Mutations in a nanobody against an HPt domain-containing protein

The target is an HPt domain-containing protein from Gammaproteobacteria: MRTFDLTAALGDRANQPEISRLLVAQLMTSNNEDTRKLRRAQEREQTQELNELAHRLAGMASLIHAHAVERACHQLEIACGESSVRKLADAVDDLVTALGELQCELHDWMTMTAPQGTAKS

The starting nanobody, numbered sequentially like the target, is: QVQLVESGGGLAKPGGSLRLSCVATGTILNFNFMGWYRQAPGKDRELVAEISRGGRTSYADSVKGRFTISRDDAKNAVYLQMSDLKSEDTAVYYCNIYDKPPGGTSKDATDYWGQGTRVTVSS

Predicted starting complex, target first:
């Protein structure tokens, strides 16, 4: 069972595998870049940047019903508004983990739906 | 095992100062956060101050400007300098160490607690 839903983002176009694979490829690229941005902003103690990244990622997660990522984004937004350095660090780590789990599922989806490749484990 | 040994508590007059110390012992001392909590009679334990490995701090609003947390990683120690003490600061103060494995989440973390040191600020 997937933890995302492409129909929510694409509507009727989710029945077109080429369009769905394009979206998933773009999401995987964007999420990898955002993970790097989250870690960089954390290292540099850029709380406003963390908040902006969390807000944008929450929008993406909502569009594809990636609920674990969406919850982690909201927790990071809350932590950015508080003064606890421990809560902020935990929220960033939790979001990065949720994004990593989503990336694994997106990768698996791309492998299982590829016309030229078959994943063998 | 990590063990925490607290010292420095006692009696103070209003406006006075105390310095709390906490030394951690153990074979694995790779702690992300060290902190101080307190519990007054009839109240819940509350965060007083915390400090990250990188030196970032946060404080309860009630102690900002009066208390300063610091850490000395060479000694595996955390300190709380308390100034301008008030009767409301009377509580048992607990040292805390928060250990989260690399790449772990908050659910993988462990809190270690000291036995507590009493601070009394008397009229």
């Amino acid at each position: 069972m997937r933890t995302f839903d492409l129909t929510a983002a694409l509507g009727d176009r989710a029945n077109q595998p080429e369009i769905s694979r394009l979206l998933v490829a773009q999401l995987m690229t964007s999420n990898n870049e955002d993970t790097r941005k989250l870690r960089r902003a954390q290292e540099r103690e850029q709380t406003q940047e963390l908040n902006e990244l969390a807000h944008r990622l929450a929008g993406m997660a909502s569009l594809i019903h990636a609920h674990a990522v969406e919850r982690a984004c909201h927790q990071l937004e809350i932590a950015c508004g508080e003064s606890s350095v421990r809560k902020l660090a935990d929220a960033v780590d939790d979001l990065v983990t949720a994004l990593g789990e989503l990336q694994c599922e997106l990768h698996d989806w791309m492998t299982m739906t590829a016309p030229q490749g078959t994943a063998k484990s | 095992q990590v063990q925490l040994v607290e010292s420095g508590g006692g009696l103070a007059k209003p406006g006075g100062s105390l310095r709390l110390s906490c030394v951690a012992t153990g074979t694995i001392l790779n702690f992300n956060f060290m902190g101080w909590y307190r519990q007054a009679p009839g109240k819940d334990r509350e965060l007083v101050a915390e400090i990250s490995r990188g030196g970032r701090t946060s404080y309860a609003d009630s102690v900002k400007g009066r208390f300063t947390i610091s850490r000395d990683d060479a000694k595996n120690a955390v300190y709380l300098q308390m100034s301008d003490l008030k009767s409301e600061d009377t509580a048992v103060y607990y040292c805390n160490i928060y250990d989260k494995p690399p790449g772990g989440t908050s659910k993988d973390a462990t809190d270690y607690w000291g036995q507590g040191t009493r601070v009394t600020v008397s009229s």

Every structure and binding effect described here is predicted by computation, not measured.

1. The nanobody mutant p.Glu50Gln is predicted to bind more weakly than the starting design, which remains the incumbent. Glu50, in CDR2, lies against the target's Val85 and Arg86 and hydrogen-bonds to their backbone and to Ser84. Glutamine has the same reach but no charge, and the mutant cannot be placed reliably on the target. The carboxylate, a strong acceptor for backbone NH groups, probably matters here.

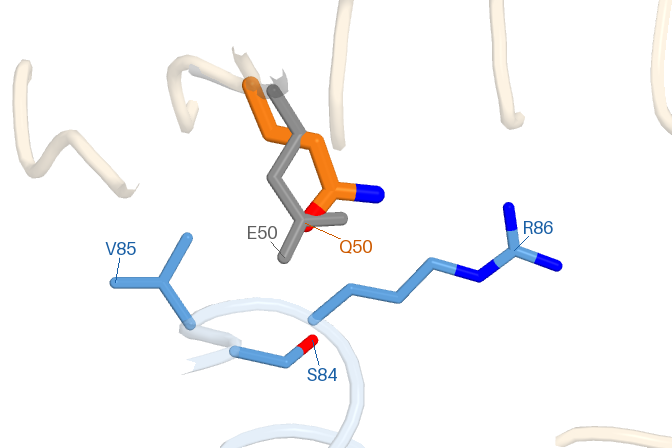
The site of p.Glu50Gln with target Ser84, Val85 and Arg86, the old side chain in gray, the new in orange and the target's residues in blue. Throughout, dashed lines are the polar contacts of just the one model drawn; a bond that most other predictions lack is treated as absent in the text.

2. With p.Asp99Ser + p.Lys100Arg + p.Thr105Ser, all in CDR3, computed binding goes down. Lys100 forms salt bridges with target Asp90 and Asp93, whereas arginine pairs with Asp90 and Asp94 and rests against Asp93. Thr105 leans on target Thr97, but serine only grazes Asp94. Position 99 has no lasting contact either way. The lost packing may contribute, though the mutations are not tested separately.

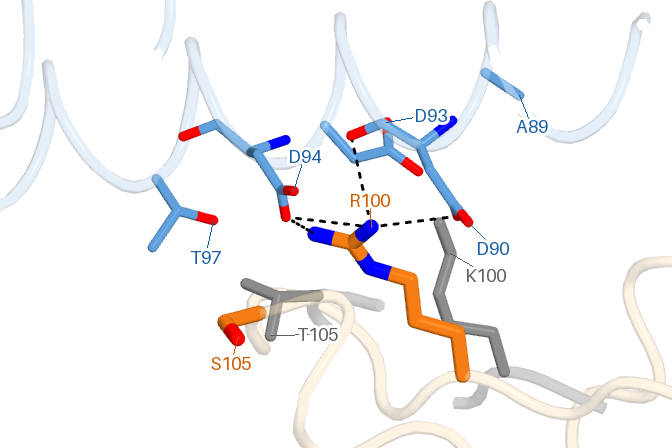
The sites of p.Lys100Arg + p.Thr105Ser with target Asp90, Asp93, Asp94 and Thr97.

3. The mutant p.Ser58Met + p.Asn96Asp + p.Tyr98Arg comes out far behind in the prediction, with no dependable binding geometry. In the incumbent, Ser58 (CDR2) hydrogen-bonds to the backbone of target Ser83 and Val85. In CDR3, Asn96 hydrogen-bonds to target Arg86, while Tyr98 lies against Arg86 and hydrogen-bonds to Asp90. Methionine lacks the hydroxyl, and arginine at 98 would bring like charges together, so several causes are plausible.

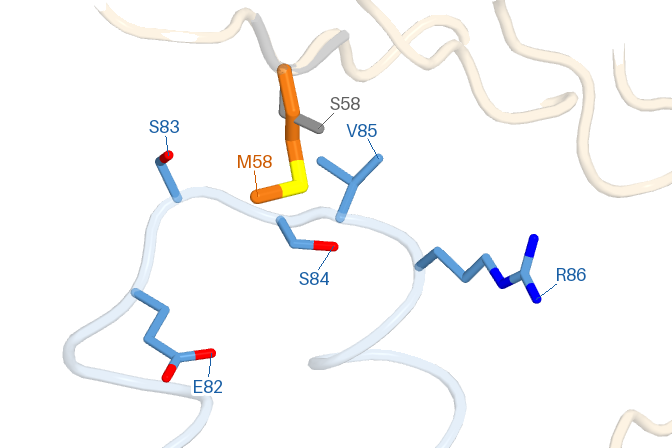
The site of p.Ser58Met, overlaid on the incumbent's pose, with target residues Glu82 to Arg86.

4. Computed binding falls sharply with p.Ser106Tyr. Ser106, in CDR3, sits against target Asp90 and hydrogen-bonds to Asp94 through both side chain and backbone. The mutant has no well-defined pose. Tyrosine keeps a hydroxyl but carries it on a large ring, which suggests that this close approach to the target helix needs a small residue.

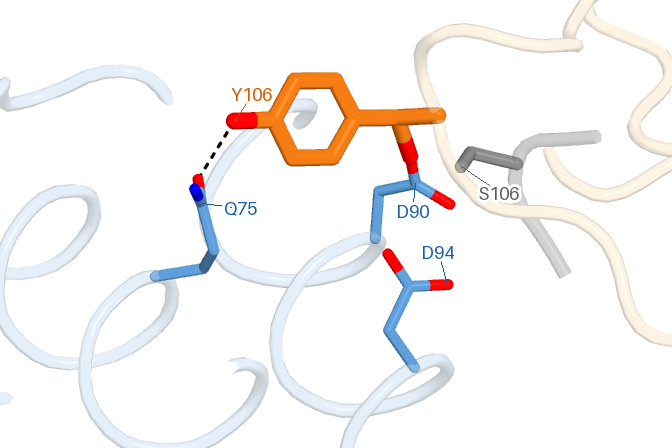
The site of p.Ser106Tyr with target Gln75, Asp90 and Asp94.

5. The mutant p.Tyr98Gly + p.Lys100Arg is predicted to bind far more weakly, and its placement is uncertain. Glycine removes the ring that covers target Arg86 and Asp90, along with the hydroxyl that bonds to Asp90. Arg100 is compatible with a defined pose in mutant 2, so the loss of tyrosine is the likelier cause.

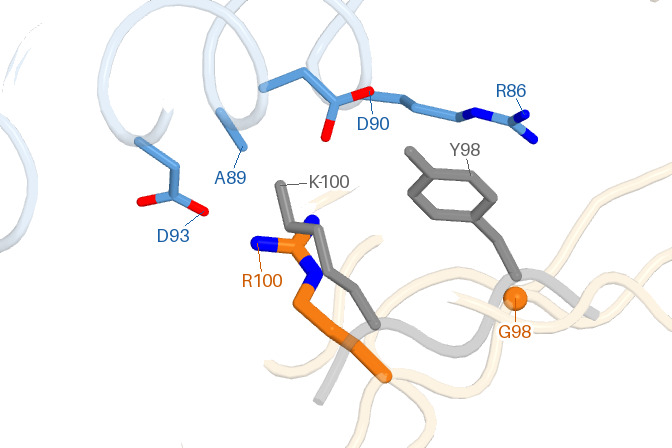
The sites of p.Tyr98Gly + p.Lys100Arg, overlaid on the incumbent's pose, with target Arg86, Ala89, Asp90 and Asp93.

6. For p.Phe33Val + p.Glu50Phe + p.Gly104Asn, computed binding goes down steeply and no clear pose emerges. Phe33, in CDR1, makes nonpolar contact with target Val85, Arg86 and Ala89, a patch that valine would cover less fully. Phenylalanine at 50 cannot form the glutamate's hydrogen bonds. Gly104, in CDR3, only brushes target Asp93. The individual effects cannot be separated.

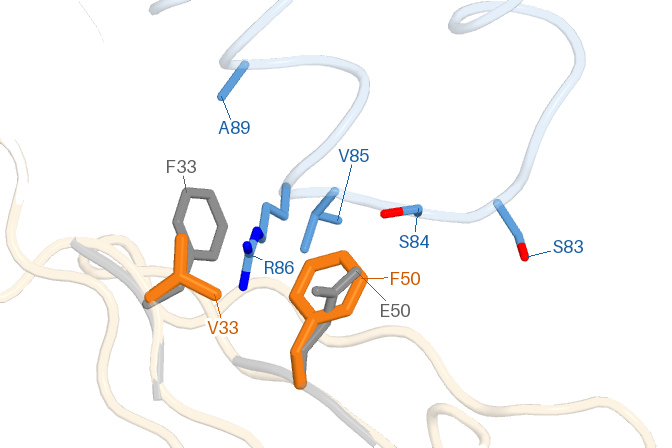
The sites of p.Phe33Val + p.Glu50Phe, overlaid on the incumbent's pose, with target Ser84, Val85, Arg86 and Ala89.

7. The mutant p.Phe33Leu + p.Tyr98Leu comes out far behind in the prediction. Both original rings lie against target Arg86. Leucine preserves hydrophobic character, but offers neither a flat face nor a hydrogen bond to target Asp90, and the complex is no longer predicted with confidence. Hydrophobicity alone appears insufficient at one or both positions.

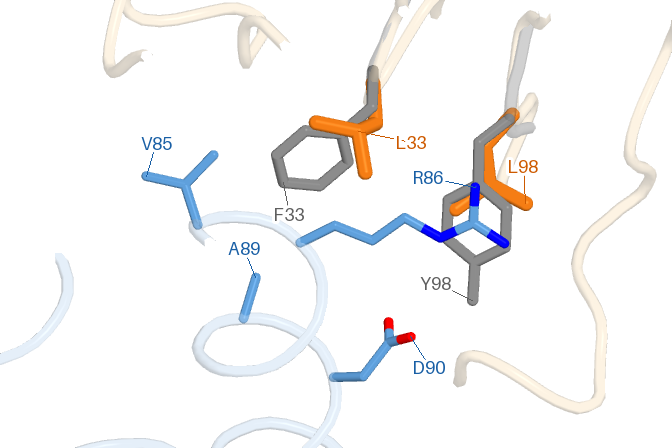
The sites of p.Phe33Leu + p.Tyr98Leu, overlaid on the incumbent's pose, with target Val85, Arg86, Ala89 and Asp90.

8. The mutant p.Thr105His is predicted to bind more tightly and becomes the incumbent. Threonine contacts target Thr97, while histidine spans both Thr97 and Asp94, a helical turn apart. The gain probably comes from a larger, polar ring covering more of this polar surface, a reading consistent with the smaller serine losing contact in mutant 2.

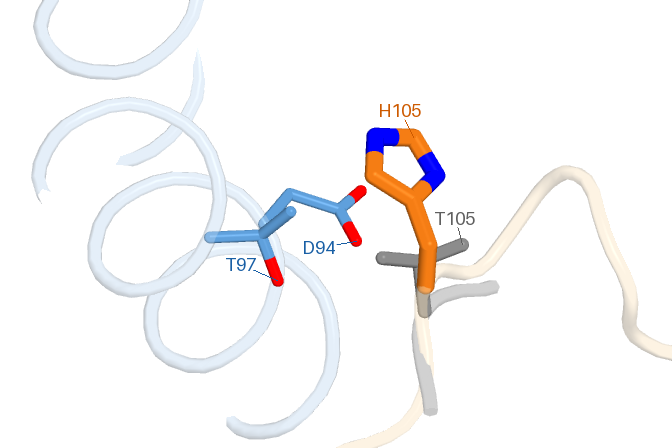
The site of p.Thr105His with target Asp94 and Thr97.

9. Against the new incumbent, p.Phe33Leu + p.Asn96Tyr is predicted to bind much more weakly and has no trustworthy pose. It gives up the ring over target Val85, Arg86 and Ala89, and replaces the compact amide bonded to Arg86 with a bulky side chain. Either change could disturb the fit around that arginine.

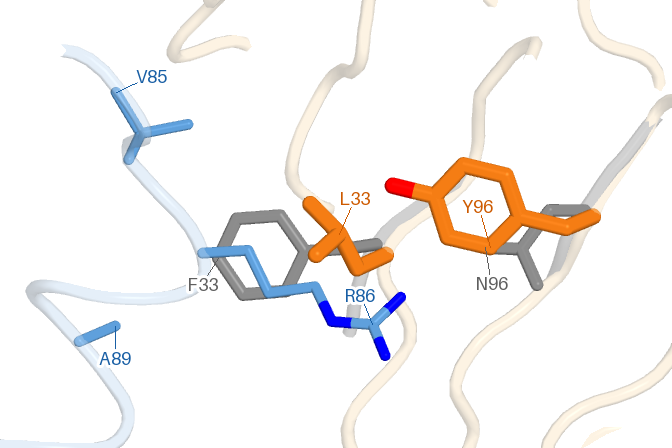
The sites of p.Phe33Leu + p.Asn96Tyr, overlaid on the incumbent's pose, with target Val85, Arg86 and Ala89.

10. Computed binding drops a long way with p.Glu50Thr, and the nanobody's position becomes uncertain. Threonine is neutral and probably too short to reproduce the hydrogen bonds to target Ser84 and the backbone of Val85 and Arg86. Taken with mutant 1, this suggests that both charge and reach count at position 50.

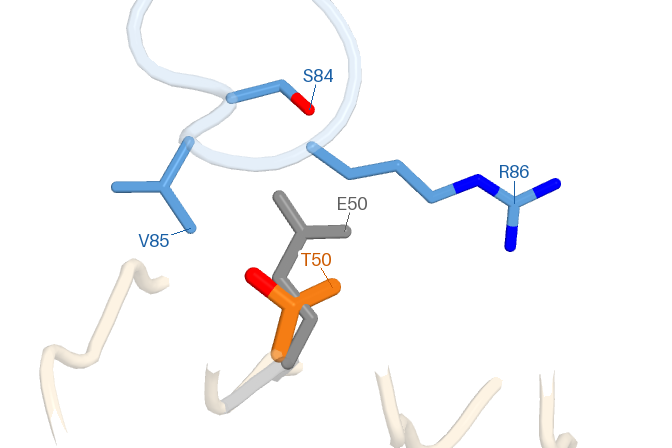
The site of p.Glu50Thr, overlaid on the incumbent's pose, with target Ser84, Val85 and Arg86.

11. The mutant p.Gly103Ala + p.Ser106Val falls far behind in the prediction, without a settled pose. Gly103, in CDR3, skims target Arg39, Asp93 and Thr97, and alanine may crowd them or restrict the loop. Valine at 106 adds branching and removes the hydroxyl that bonds to target Asp94. Mutant 4 makes position 106 a natural suspect, without clearing position 103.

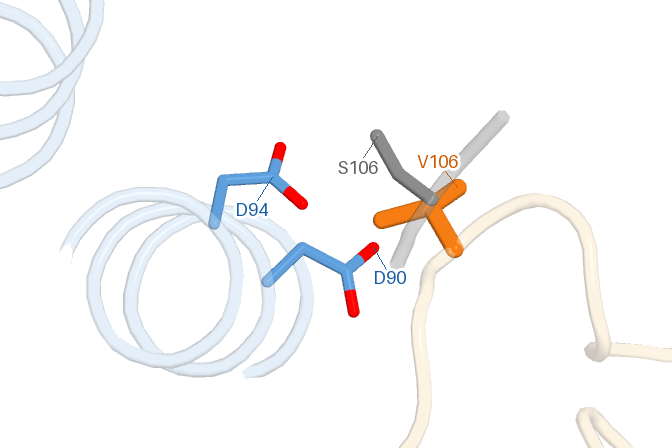
The site of p.Ser106Val with target Asp90 and Asp94.

12. With p.Ser58Ala + p.Gly104Glu, computed binding goes down. Ser58 nestles against target Ser84 and Val85 and bonds to the Val85 backbone. Alanine loses that bond and makes only faint contact, although the nanobody's Glu50 gains packing with Ser84. Glu104 grazes target Asp93, bringing negative charge to an acidic surface. Either the missing hydroxyl or repulsion could explain the decline.

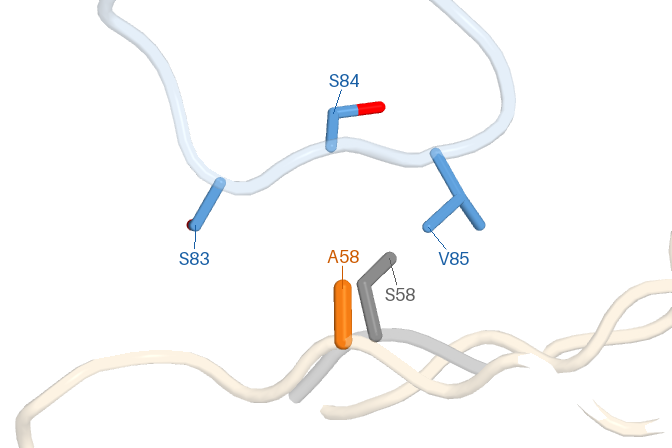
The site of p.Ser58Ala with target Ser83, Ser84 and Val85.

13. The mutant p.Arg56Leu + p.Lys107Arg comes out ahead in the prediction and replaces the incumbent. In CDR2, Arg56 rests against target Glu45, its salt bridge from the starting design already absent, and leucine keeps that packing. In CDR3, Lys107 has no persistent partner, whereas arginine forms a salt bridge with target Glu101. This new pair is a plausible source of the gain, though leucine may contribute.

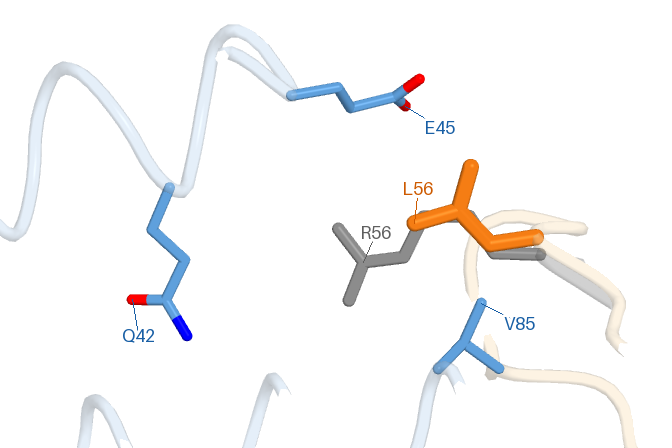
The site of p.Arg56Leu with target Gln42, Glu45 and Val85.

14. The mutant p.Phe33Leu + p.Leu56Ala + p.Asn96Lys is predicted to bind far more weakly, with no reliable placement. Besides losing the Phe33 ring, it shortens the side chain touching target Glu45 and puts a positive charge where Asn96 bonds to target Arg86. Leu33 again accompanies a large loss, but never appears alone.

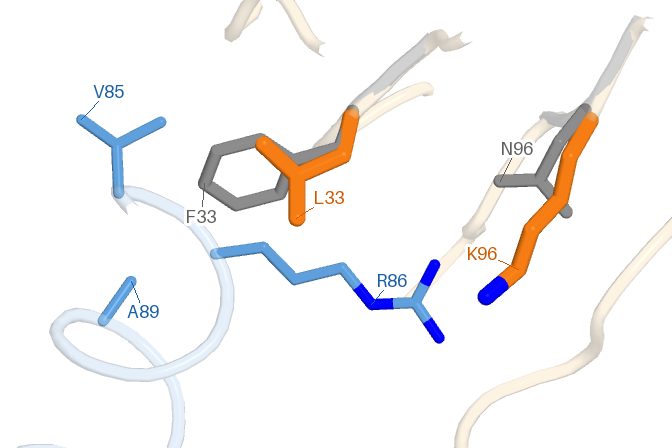
The sites of p.Phe33Leu + p.Asn96Lys, overlaid on the incumbent's pose, with target Val85, Arg86 and Ala89.

15. Computed binding goes down heavily for p.Glu50Asp + p.Ser58His + p.Asp111Gln. Asp50 keeps the bonds to the target backbone but loses the one to Ser84. His58 bonds to the backbone of target Ser83 but not Val85. In CDR3, Gln111 abandons the aspartate's salt bridge with target Arg86. The nanobody's Asn96 also loses its bond to Arg86, and Tyr98 its hold on Asp90. New hydrogen bonds, from Ser52 to target Glu45 and His105 to target Asp94, apparently cannot offset this loosening around Arg86.

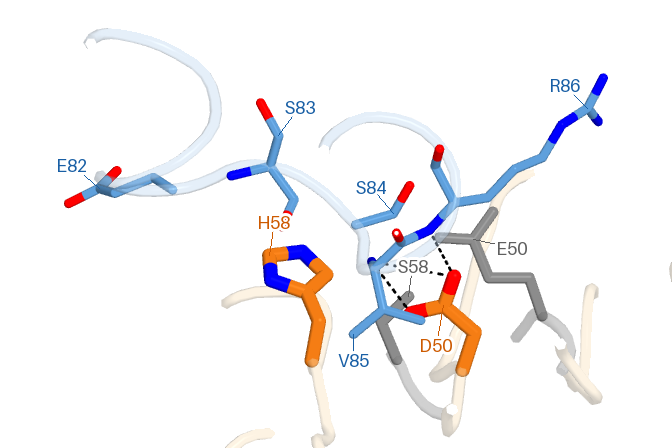
The sites of p.Glu50Asp + p.Ser58His with target residues Glu82 to Arg86.

16. The mutant p.Phe33Gln + p.Glu50Tyr + p.Ser106Tyr comes out far behind in the prediction and lacks a credible pose. It makes the contact with target Val85 and Ala89 polar, removes the carboxylate at the Ser84 loop, and adds bulk beside Asp90 and Asp94. Tyr106 alone causes a large predicted loss in mutant 4, so little can be inferred about the other mutations.

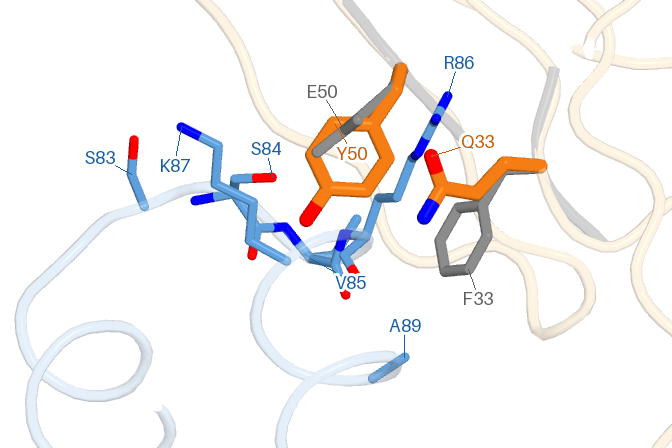
The sites of p.Phe33Gln + p.Glu50Tyr, overlaid on the incumbent's pose, with target Ser84, Val85, Arg86 and Ala89.

17. With p.Gly54Glu + p.Pro102Tyr + p.Gly104Ala, computed binding goes up, and this mutant becomes the incumbent. Positions 54 (CDR2) and 102 (CDR3) make no sustained target contact before or after. Gly104 brushes target Asp93 and Asp94, and alanine brushes Asp93 and Thr97. These contacts do not explain the gain, though altered loop conformation is a possibility.

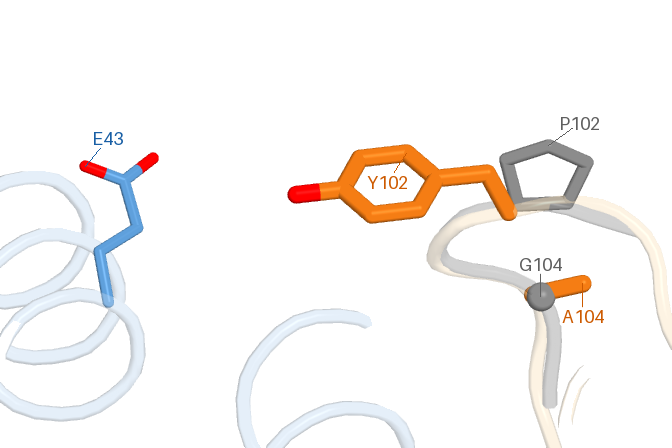
The sites of p.Pro102Tyr + p.Gly104Ala with target Glu43.

18. The mutant p.Leu29Ser comes out about level in the prediction, and the incumbent stays. Neither leucine nor serine at this CDR1 position keeps contact with the target, which fits the indifference to size and polarity.

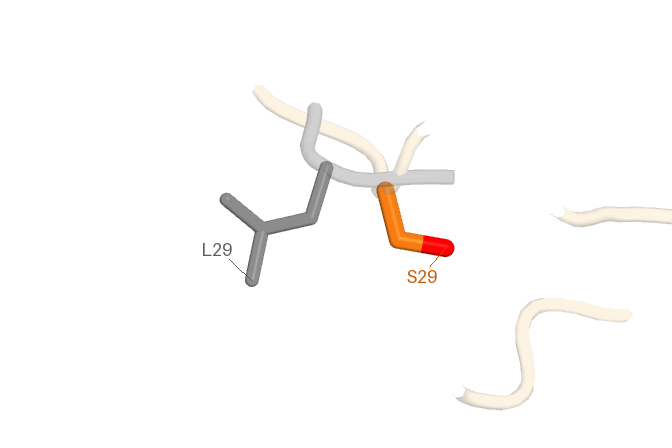
The site of p.Leu29Ser, with no target residue near enough to be drawn.

The best design overall is mutant 17, carrying p.Gly54Glu + p.Arg56Leu + p.Pro102Tyr + p.Gly104Ala + p.Thr105His + p.Lys107Arg. It is predicted to bind far more tightly than the start, with a confidently modelled interface in which Leu56 also touches target Val85 and His105 hydrogen-bonds to target Asp94.

Its sequence is: QVQLVESGGGLAKPGGSLRLSCVATGTILNFNFMGWYRQAPGKDRELVAEISREGLTSYADSVKGRFTISRDDAKNAVYLQMSDLKSEDTAVYYCNIYDKPYGAHSRDATDYWGQGTRVTVSS

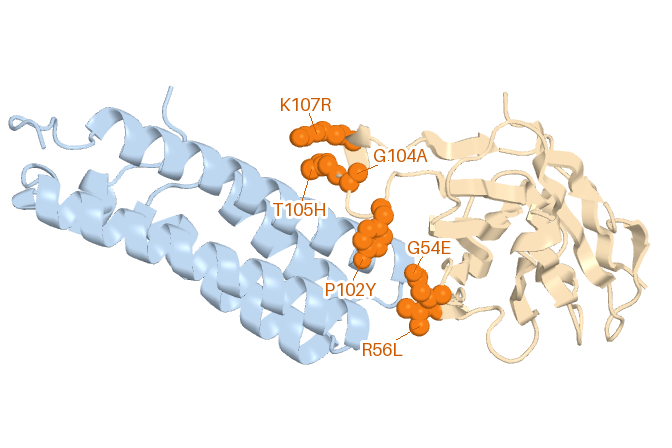
The whole final complex, with the target in pale blue, the nanobody in pale orange and side chains that differ from the start as orange spheres.

The predictions favor a binder that holds the target's Ser84 loop and surrounds Arg86 at the start of the following helix. At the loop, they favor glutamate at nanobody position 50 and a small hydroxyl at 58. Around Arg86, they favor aromatic rings at 33 and 98, a compact amide at 96 and a carboxylate at 111. Of these, only Glu50 is tested alone, and the rest are inferred from contacts and combined mutations.

Along the helix, the target's acidic face suits positive or hydrogen-bonding partners: Lys100 for Asp90 and Asp93, a small Ser106 for Asp94, His105 across Asp94 and Thr97, and Arg107 for Glu101. The predictions argue against neutralizing or shortening Glu50, enlarging Ser106 or removing the rings beside Arg86, and more tentatively against adding positive charge near that arginine or negative charge near Asp93. The computed gains come from changes at and beyond the rim of the interface, with the central contacts left intact.